# Side-chain replacements in a minibinder against peptide deformylase

The target was peptide deformylase from the Parcubacteria group.

Target sequence: MMLPIITHPNPILRQKARELTREDILNPKFKKLMADMAETMLKKDGFGLAAPQINQSIRLVTVNNNGEIAVFLNPKILKKSWRKNIAEEGCLSIPNVFLPIKRHSTITLEFLNLAGDKQILKTKDLLARVLQHEIDHLDGILFIDKAEKIN

Starting binder: MTVKTFTARARFTYIDKNGNEQSEIVRVLVEKDGDDVDVTFELAGERLTIDYDDLVKRGDKYEPKSPLSENAPKPADGKPILSYKLLPQA

Co-folded model of the target and the binder:
Amino acid sequence: MMLPIITHPNPILRQKARELTREDILNPKFKKLMADMAETMLKKDGFGLAAPQINQSIRLVTVNNNGEIAVFLNPKILKKSWRKNIAEEGCLSIPNVFLPIKRHSTITLEFLNLAGDKQILKTKDLLARVLQHEIDHLDGILFIDKAEKIN
Amino acid sequence: MTVKTFTARARFTYIDKNGNEQSEIVRVLVEKDGDDVDVTFELAGERLTIDYDDLVKRGDKYEPKSPLSENAPKPADGKPILSYKLLPQA
Repeated sequence: MMLPIITHPNPILRQKARELTREDILNPKFKKLMADMAETMLKKDGFGLAAPQINQSIRLVTVNNNGEIAVFLNPKILKKSWRKNIAEEGCLSIPNVFLPIKRHSTITLEFLNLAGDKQILKTKDLLARVLQHEIDHLDGILFIDKAEKIN
Repeated sequence: MTVKTFTARARFTYIDKNGNEQSEIVRVLVEKDGDDVDVTFELAGERLTIDYDDLVKRGDKYEPKSPLSENAPKPADGKPILSYKLLPQA
């Protein structure tokens, strides 16, 4: 089911989202929420979607990784490379705006998978960029906050 | 060997009929089969498909193979597409 996308300047986009508990993950409704988020992301031509963008202040992220849907629960960046790159980003909550954003080229990420198991991922370039963007959403940070710092 | 299909936004850079460089953001259909990627879109009212084998990646852009790919997609006025890149929305 398609979910409504929350648009800037709605206050939920500026909240720090809460961590998911084991109870949240085991709730039968959680599987439906993830499926609806993934569908919404894909139908809106998104490479990622964070739960605050669908009116849920929880630390849940979906990603389209080259046509593969991945889900990241309670994601936390453990390490960031010194090297950065610049590329255009958009945001489903700020329609029709694309801006060059500087991001870390490589990150190491800790998260829970759908089974609630802790995972470590080292990733770079596009996936690293998307994940940094989504984790910013979980902390109430929008990409427009970072466009003025390019140079 | 699973083909993966999704839609995305992409920026295309091309030369218009007046000789001016232009760019447009368009919705694209991406079809991925391993390392092979085909991108289908409408540009200037034409439906075009770009085959991965006709391109070389330069940074975050895809460009026709040099010197001139005769298979590179062209708008109706015959001007080639100079490059395209996927634009991540998140």

All structures and changes in binding were predicted by computation, and none was checked experimentally.

## Step 1: K32V+Y84M+K85R

Three binder strand residues were replaced: Lys32 had grazed target Asn66, Tyr84 had no lasting contact, and Lys85 had formed a salt bridge with target Glu88. The variant ranked better than the start and became the reference, the design on which further replacements were made. Val32 packed against target Asn66 and binder Phe6 gained target Phe47, while Met84 and Arg85 made no stable contact. The added packing may have outweighed the lost salt bridge.

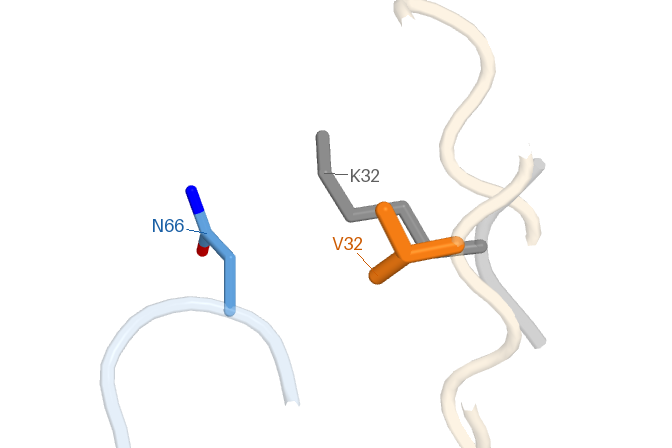
K32V beside target Asn66, with the old side chain gray, the new one orange and the target blue. Dashes in these pictures mark polar contacts in a single prediction; a bond that most other predictions lack is treated as absent in the text.

## Step 2: K4A+V32E+A90R

Binder Lys4, on the first strand, had paired with target Glu68, and Val32 had touched target Asn66. The binder's C-terminal Ala90 had rested against target Gly48 and His133, anchored by backbone hydrogen bonds. The set ranked far worse and gave no reliable binding pose. Arginine may have fitted the terminal site poorly, although its effect was not isolated.

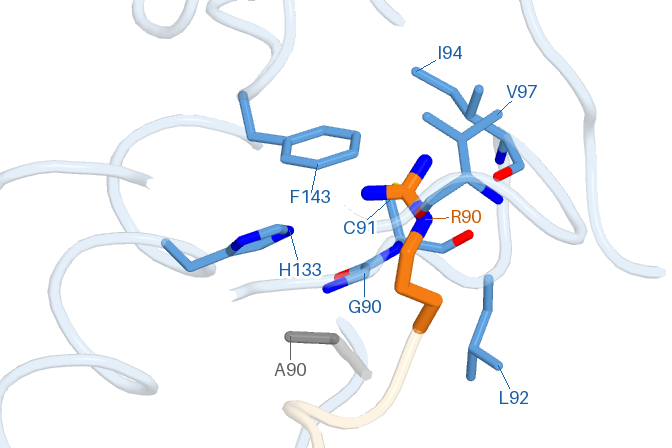
A90R overlaid on the reference pose near target Cys91, Leu92 and His133.

## Step 3: F6N+A8E+I25F+P88V

Binder Phe6 and Ala8, on the first strand, and Pro88, in the tail, had all contacted target Phe47; second-strand Ile25 had met target Phe98. Replacing them was predicted to be very harmful. No dependable complex emerged, perhaps because polar side chains suited the aromatic Phe47 surface poorly.

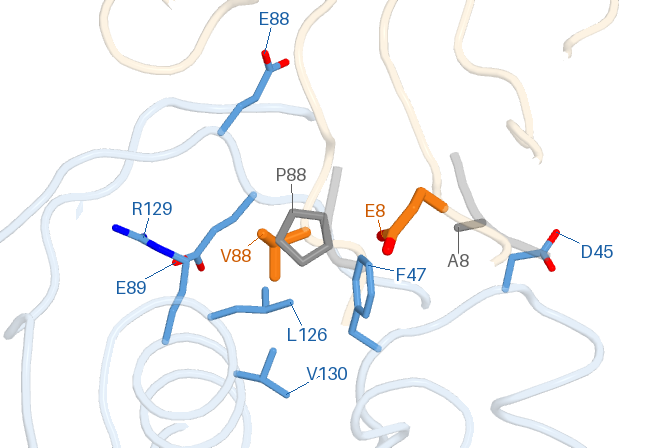
P88V and A8E with target Asp45, Phe47 and Leu126.

## Step 4: R9Q+P88A+Q89E+A90S

Binder Arg9, on the first strand, had paired with target Asp45, while the Pro88–Gln89–Ala90 tail had hydrogen-bonded to the target backbone around Phe47 and Gly90. This variant ranked much worse and could not be placed with confidence. Removing a positive charge and adding a negative one near Asp45 plausibly contributed.

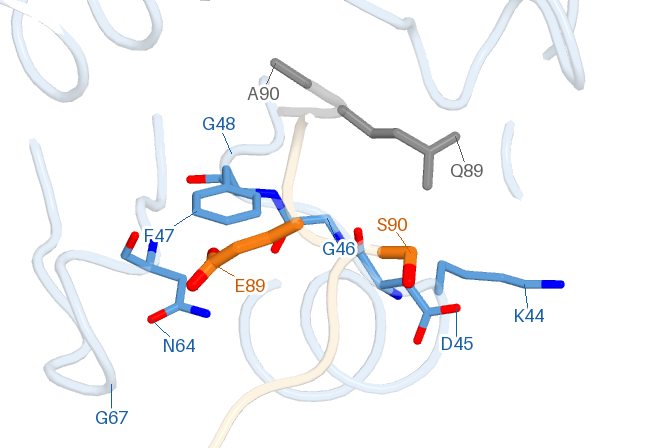
Q89E and A90S overlaid on the reference pose near target Lys44, Asp45 and Phe47.

## Step 5: A8L+R9K+L87F+A90R

Binder Ala8, Arg9 and Ala90 had contacted target Phe47, Asp45 and His133, respectively, and tail residue Leu87 had lain against target Glu88 and Phe98. The combination was predicted to be strongly harmful. Its pose was uncertain, and the three enlarged side chains may have crowded the interface.

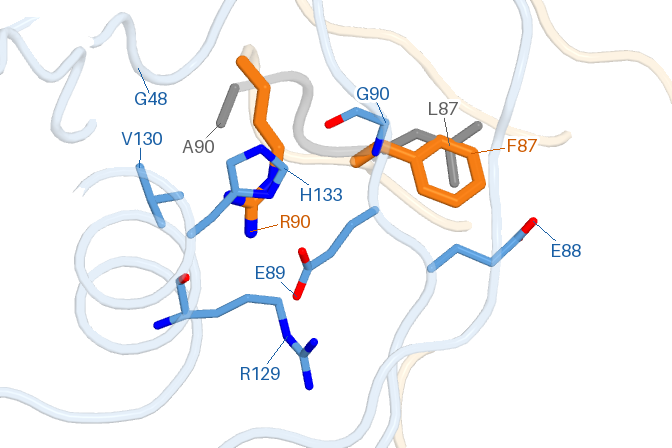
A90R and L87F overlaid on the reference pose near target Glu88, Gly90 and His133.

## Step 6: T7V+P88L+A90V

The binder's first-strand Thr7 had hydrogen-bonded to target Asp45, Pro88 had packed against target Phe47 and Leu126, and Ala90 against target His133. The design ranked far worse, without a credible pose. Loss of the threonine hydroxyl and of proline's rigidity were possible causes.

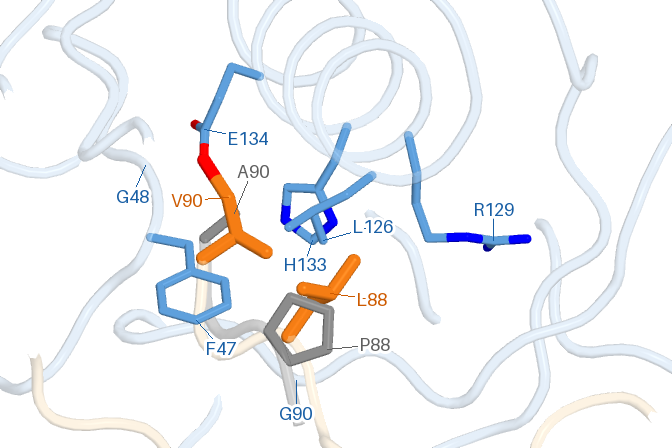
A90V and P88L among target Phe47, Leu126 and His133.

## Step 7: K4R+V37T+D38T+D60S

Binder Lys4 had touched target Gly67 and paired with Glu68; binder Val37 and Asp38, on the third strand, and loop residue Asp60 had no persistent contacts. These replacements were predicted to be helpful and were carried into the new reference.

Arg4 exchanged the salt bridge for a hydrogen bond to the target Asn66 backbone, still packing against Gly67 and Glu68. Binder Ser60 brushed target Ala87, and binder Val32 loosened from Asn66. Arginine's long reach and hydrogen-bond donors may have helped, as may the removal of two acidic groups.

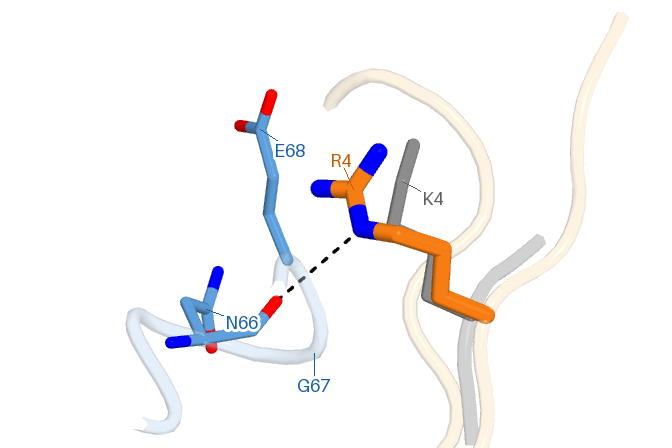
K4R beside target Asn66, Gly67 and Glu68.

## Step 8: R4Q+A8I+Q89V

Binder Arg4 had bonded to target Asn66, Ala8 had touched target Phe47, and the Gln89 side chain had hydrogen-bonded to the backbone of target Lys44 and Asp45. The result ranked far worse. Ile8 reached target Leu126 and Val89 reached target Cys91, but Gln4 made only glancing contact and binder Pro88 left target Phe47. The new packing apparently could not offset the lost hydrogen bonds, which a valine side chain cannot form.

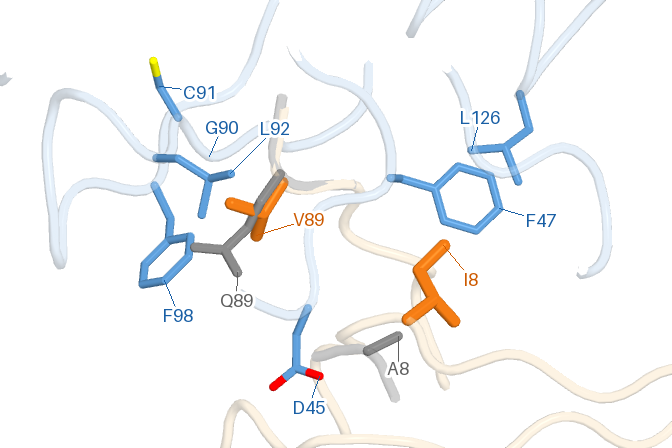
Q89V and A8I with target Phe47, Cys91 and Leu126.

## Step 9: A8N+R27L+V32P+L87V

On the binder's second strand, Arg27 had paired with target Asp45 and Val32 had skimmed target Asn66. Binder Ala8 and Leu87 had met target Phe47 and Phe98, respectively. The changes were predicted to be very harmful, leaving no trustworthy pose. Leucine could not keep the salt bridge, and proline may have disrupted the strand.

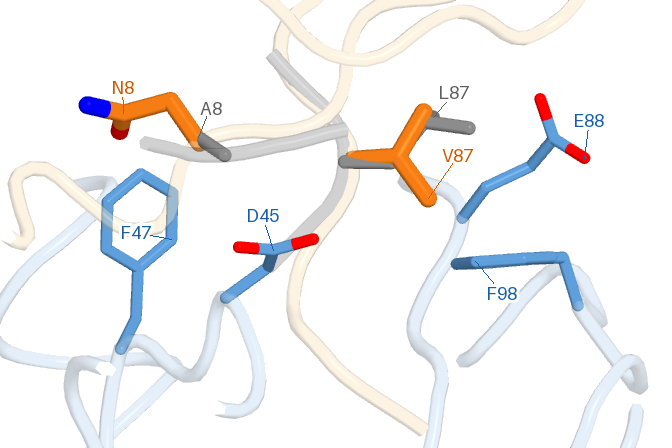
L87V and A8N overlaid on the reference pose near target Phe47, Glu88 and Phe98.

## Step 10: R4P+R9M+A90W

Binder Arg4 had engaged target Asn66, Arg9 target Asp45 and Phe98, and Ala90 target Gly48 and His133. Ranking far worse, the variant had no well-defined placement. Tryptophan's bulk and the loss of both arginines were plausible explanations.

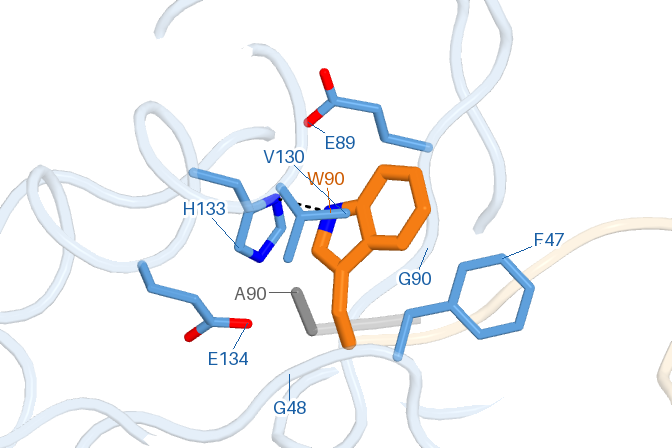
A90W among target Gly48, Val130 and His133.

## Step 11: R4E+L87M+Q89F

Binder Arg4 and Gln89 had donated hydrogen bonds to the target backbone, and Leu87 had contacted target Glu88 and Phe98. The variant ranked worse. Met87 preserved the leucine's contacts, but Glu4 disengaged, possibly repelled by target Glu68. Phe89 added target Cys91 but lacked glutamine's side-chain bonds, and binder Pro88 lost target Phe47. New backbone bonds from binder Met1 and Val3 to target Ile69 and Gly67 seemingly did not compensate.

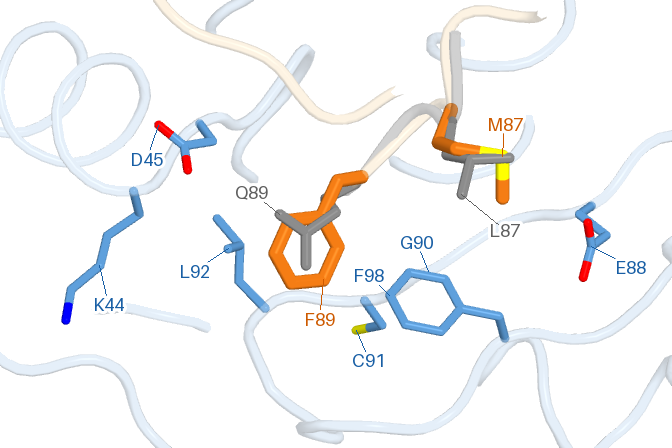
Q89F and L87M with target Glu88, Cys91 and Phe98.

## Step 12: F6I+T7R+A8K+S60N

Binder Phe6 had lain against target Phe47, Asn64, Asn66 and Gly67. Binder Thr7 and Ala8 had met target Asp45 and Phe47, while Ser60 had scarcely reached target Ala87. The set was predicted to be highly harmful, and its pose was unresolved. Removing the aromatic ring and adding long, charged neighbours may have spoiled packing around Phe47.

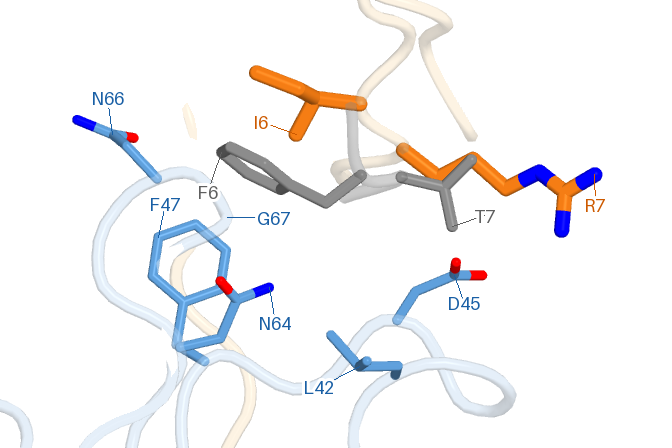
F6I and T7R near target Asp45, Phe47 and Asn64.

## Step 13: T7S+A44G+L48F+A90I

Binder Thr7 had bonded to target Asp45 and Ala90 had adjoined target His133; the binder's loop Ala44 and strand Leu48 had no regular contacts. This design ranked worse. Ile90 gained target Glu89, Val130 and Glu134 but lost the backbone bond to His133, and Ser7 hardly reached target Asp45. Binder Arg85 paired with target Glu88, while Gln89 lost bonds to target Asp45 and Gly48. A larger terminal residue could thus fit, though perhaps at the expense of the tail's hydrogen bonding.

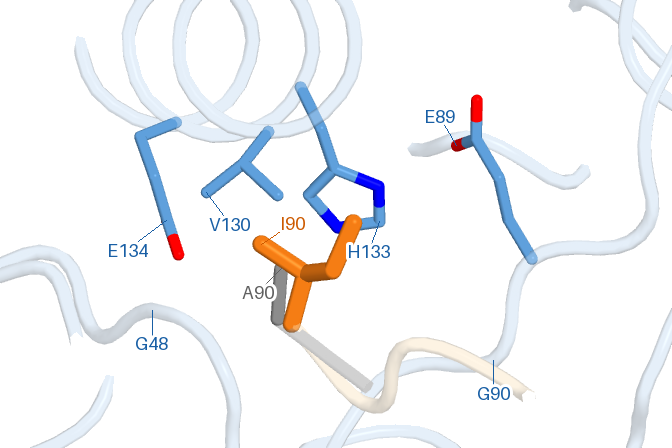
A90I among target Glu89, Val130, His133 and Glu134.

## Step 14: R4Y+F6R+R11K+L87F

Along the binder's first strand, Arg4 had bonded to target Asn66, Phe6 had covered target Phe47, and Arg11 had paired with target Glu88, which binder Leu87 also touched. The variant ranked much worse. With no reliable complex, contacts offered no explanation, although a charge at position 6 may have disturbed nonpolar packing.

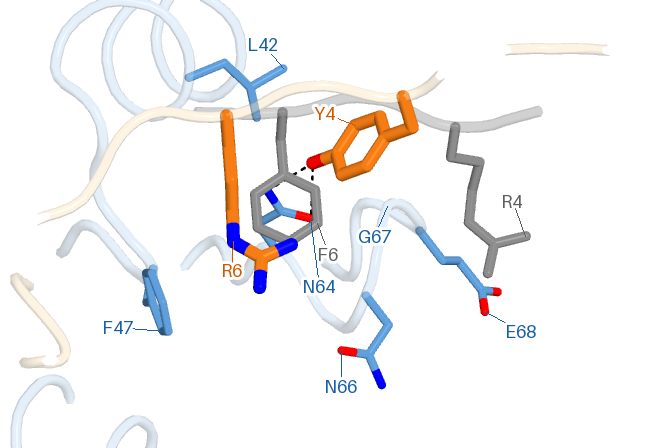
F6R and R4Y near target Phe47, Asn66 and Glu68.

## Step 15: R4L+R27P+P88D

Binder Arg4 and Arg27 had made polar contacts with target Asn66 and Asp45, and Pro88 had sat against target Phe47 and Leu126. Their replacement was predicted to be severely harmful. No convincing pose remained, possibly reflecting a carboxylate on a hydrophobic patch or a proline within a strand.

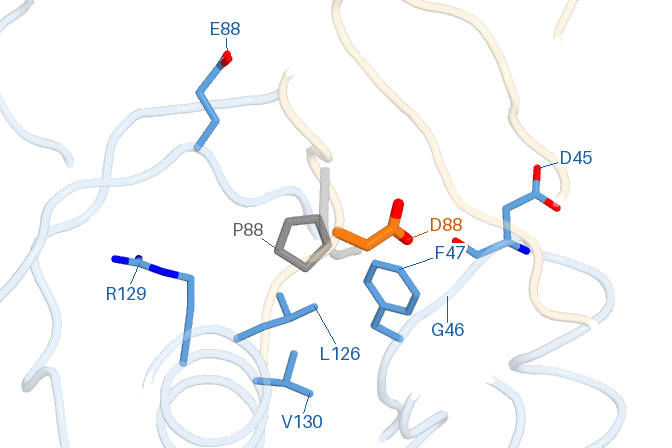
P88D overlaid on the reference pose near target Phe47, Leu126 and Arg129.

## Step 16: R4K+R11H+Q89E

Binder Arg4 had bonded to target Asn66, Arg11 to target Glu88, and Gln89 to the backbone of target Lys44 and Asp45. The design ranked far worse, and its pose shifted. Lys4 regained the salt bridge to target Glu68, His11 hydrogen-bonded to target Glu88, and binder Arg9 lost its bridge to Asp45. Glu89 lacked glutamine's side-chain bonds, probably because a carboxylate cannot donate to backbone carbonyls.

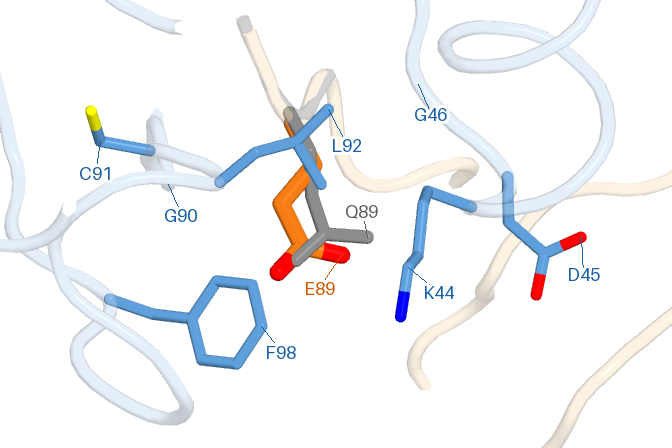
Q89E beside target Lys44, Asp45 and Phe98.

## Step 17: R4Q+F6M+R9Q+R11E

Binder Arg4, Arg9 and Arg11 had contacted target Glu68, Asp45 and Glu88, respectively, with Phe6 against target Phe47. Together the replacements were predicted to be very harmful, and the binder's position was undetermined. Weaker charge complementarity with the acidic target residues was a likely contributor.

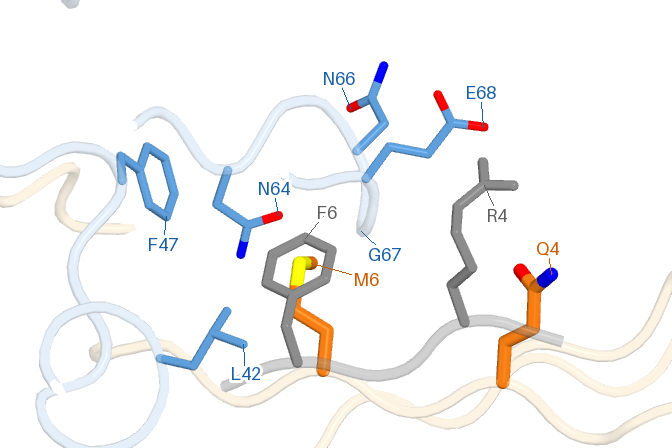
F6M and R4Q near target Phe47, Asn66 and Glu68.

## Step 18: R4Y+R27N+A90S

Binder Arg4 had bonded to target Asn66, Arg27 had paired with target Asp45, and Ala90 had packed against target Gly48 and His133. The variant ranked far worse and yielded no secure pose. Either the missing arginines or the added terminal hydroxyl could have been responsible.

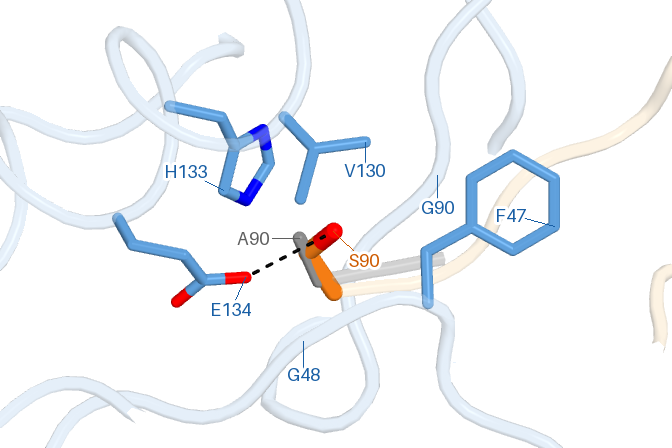
A90S among target Gly48, His133 and Glu134.

## The final design and the target's preferences

The best design came from step 7. It carried K4R+K32V+V37T+D38T+D60S+Y84M+K85R, ranked far better than the start and had a confidently predicted interface.

Final binder: MTVRTFTARARFTYIDKNGNEQSEIVRVLVEVDGDDTTVTFELAGERLTIDYDDLVKRGSKYEPKSPLSENAPKPADGKPILSMRLLPQA

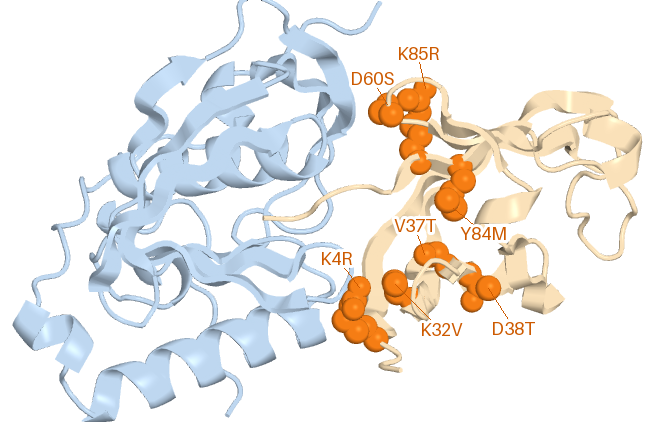
The final complex, with the target pale blue, the binder pale orange and side chains that differ from the start as orange spheres.

Because every step combined replacements, the preferences of individual positions remained inferences. The predictions favored keeping the binder's tail: nonpolar Leu87 against target Phe98, Pro88 against target Phe47 and Leu126, a hydrogen-bond-donating Gln89 beside the backbone of target Lys44 and Asp45, and a compact Ala90 at target His133. Every variant that altered this tail ranked worse or far worse, even when it added packing.

On the binder's strands, the predictions favored aromatic Phe6, small Ala8 and nonpolar Leu86 around target Phe47, with Ile25 against target Phe98. Around that patch they favored basic or hydrogen-bonding side chains: binder Thr7, Arg9 and Arg27 for target Asp45, Arg11 for target Glu88, and Arg4 for target Asn66 to Glu68. They disfavored sets that put polar or charged groups against Phe47, stripped positive charge from this face, introduced proline into strands, or traded the tail's hydrogen bonds for bulk.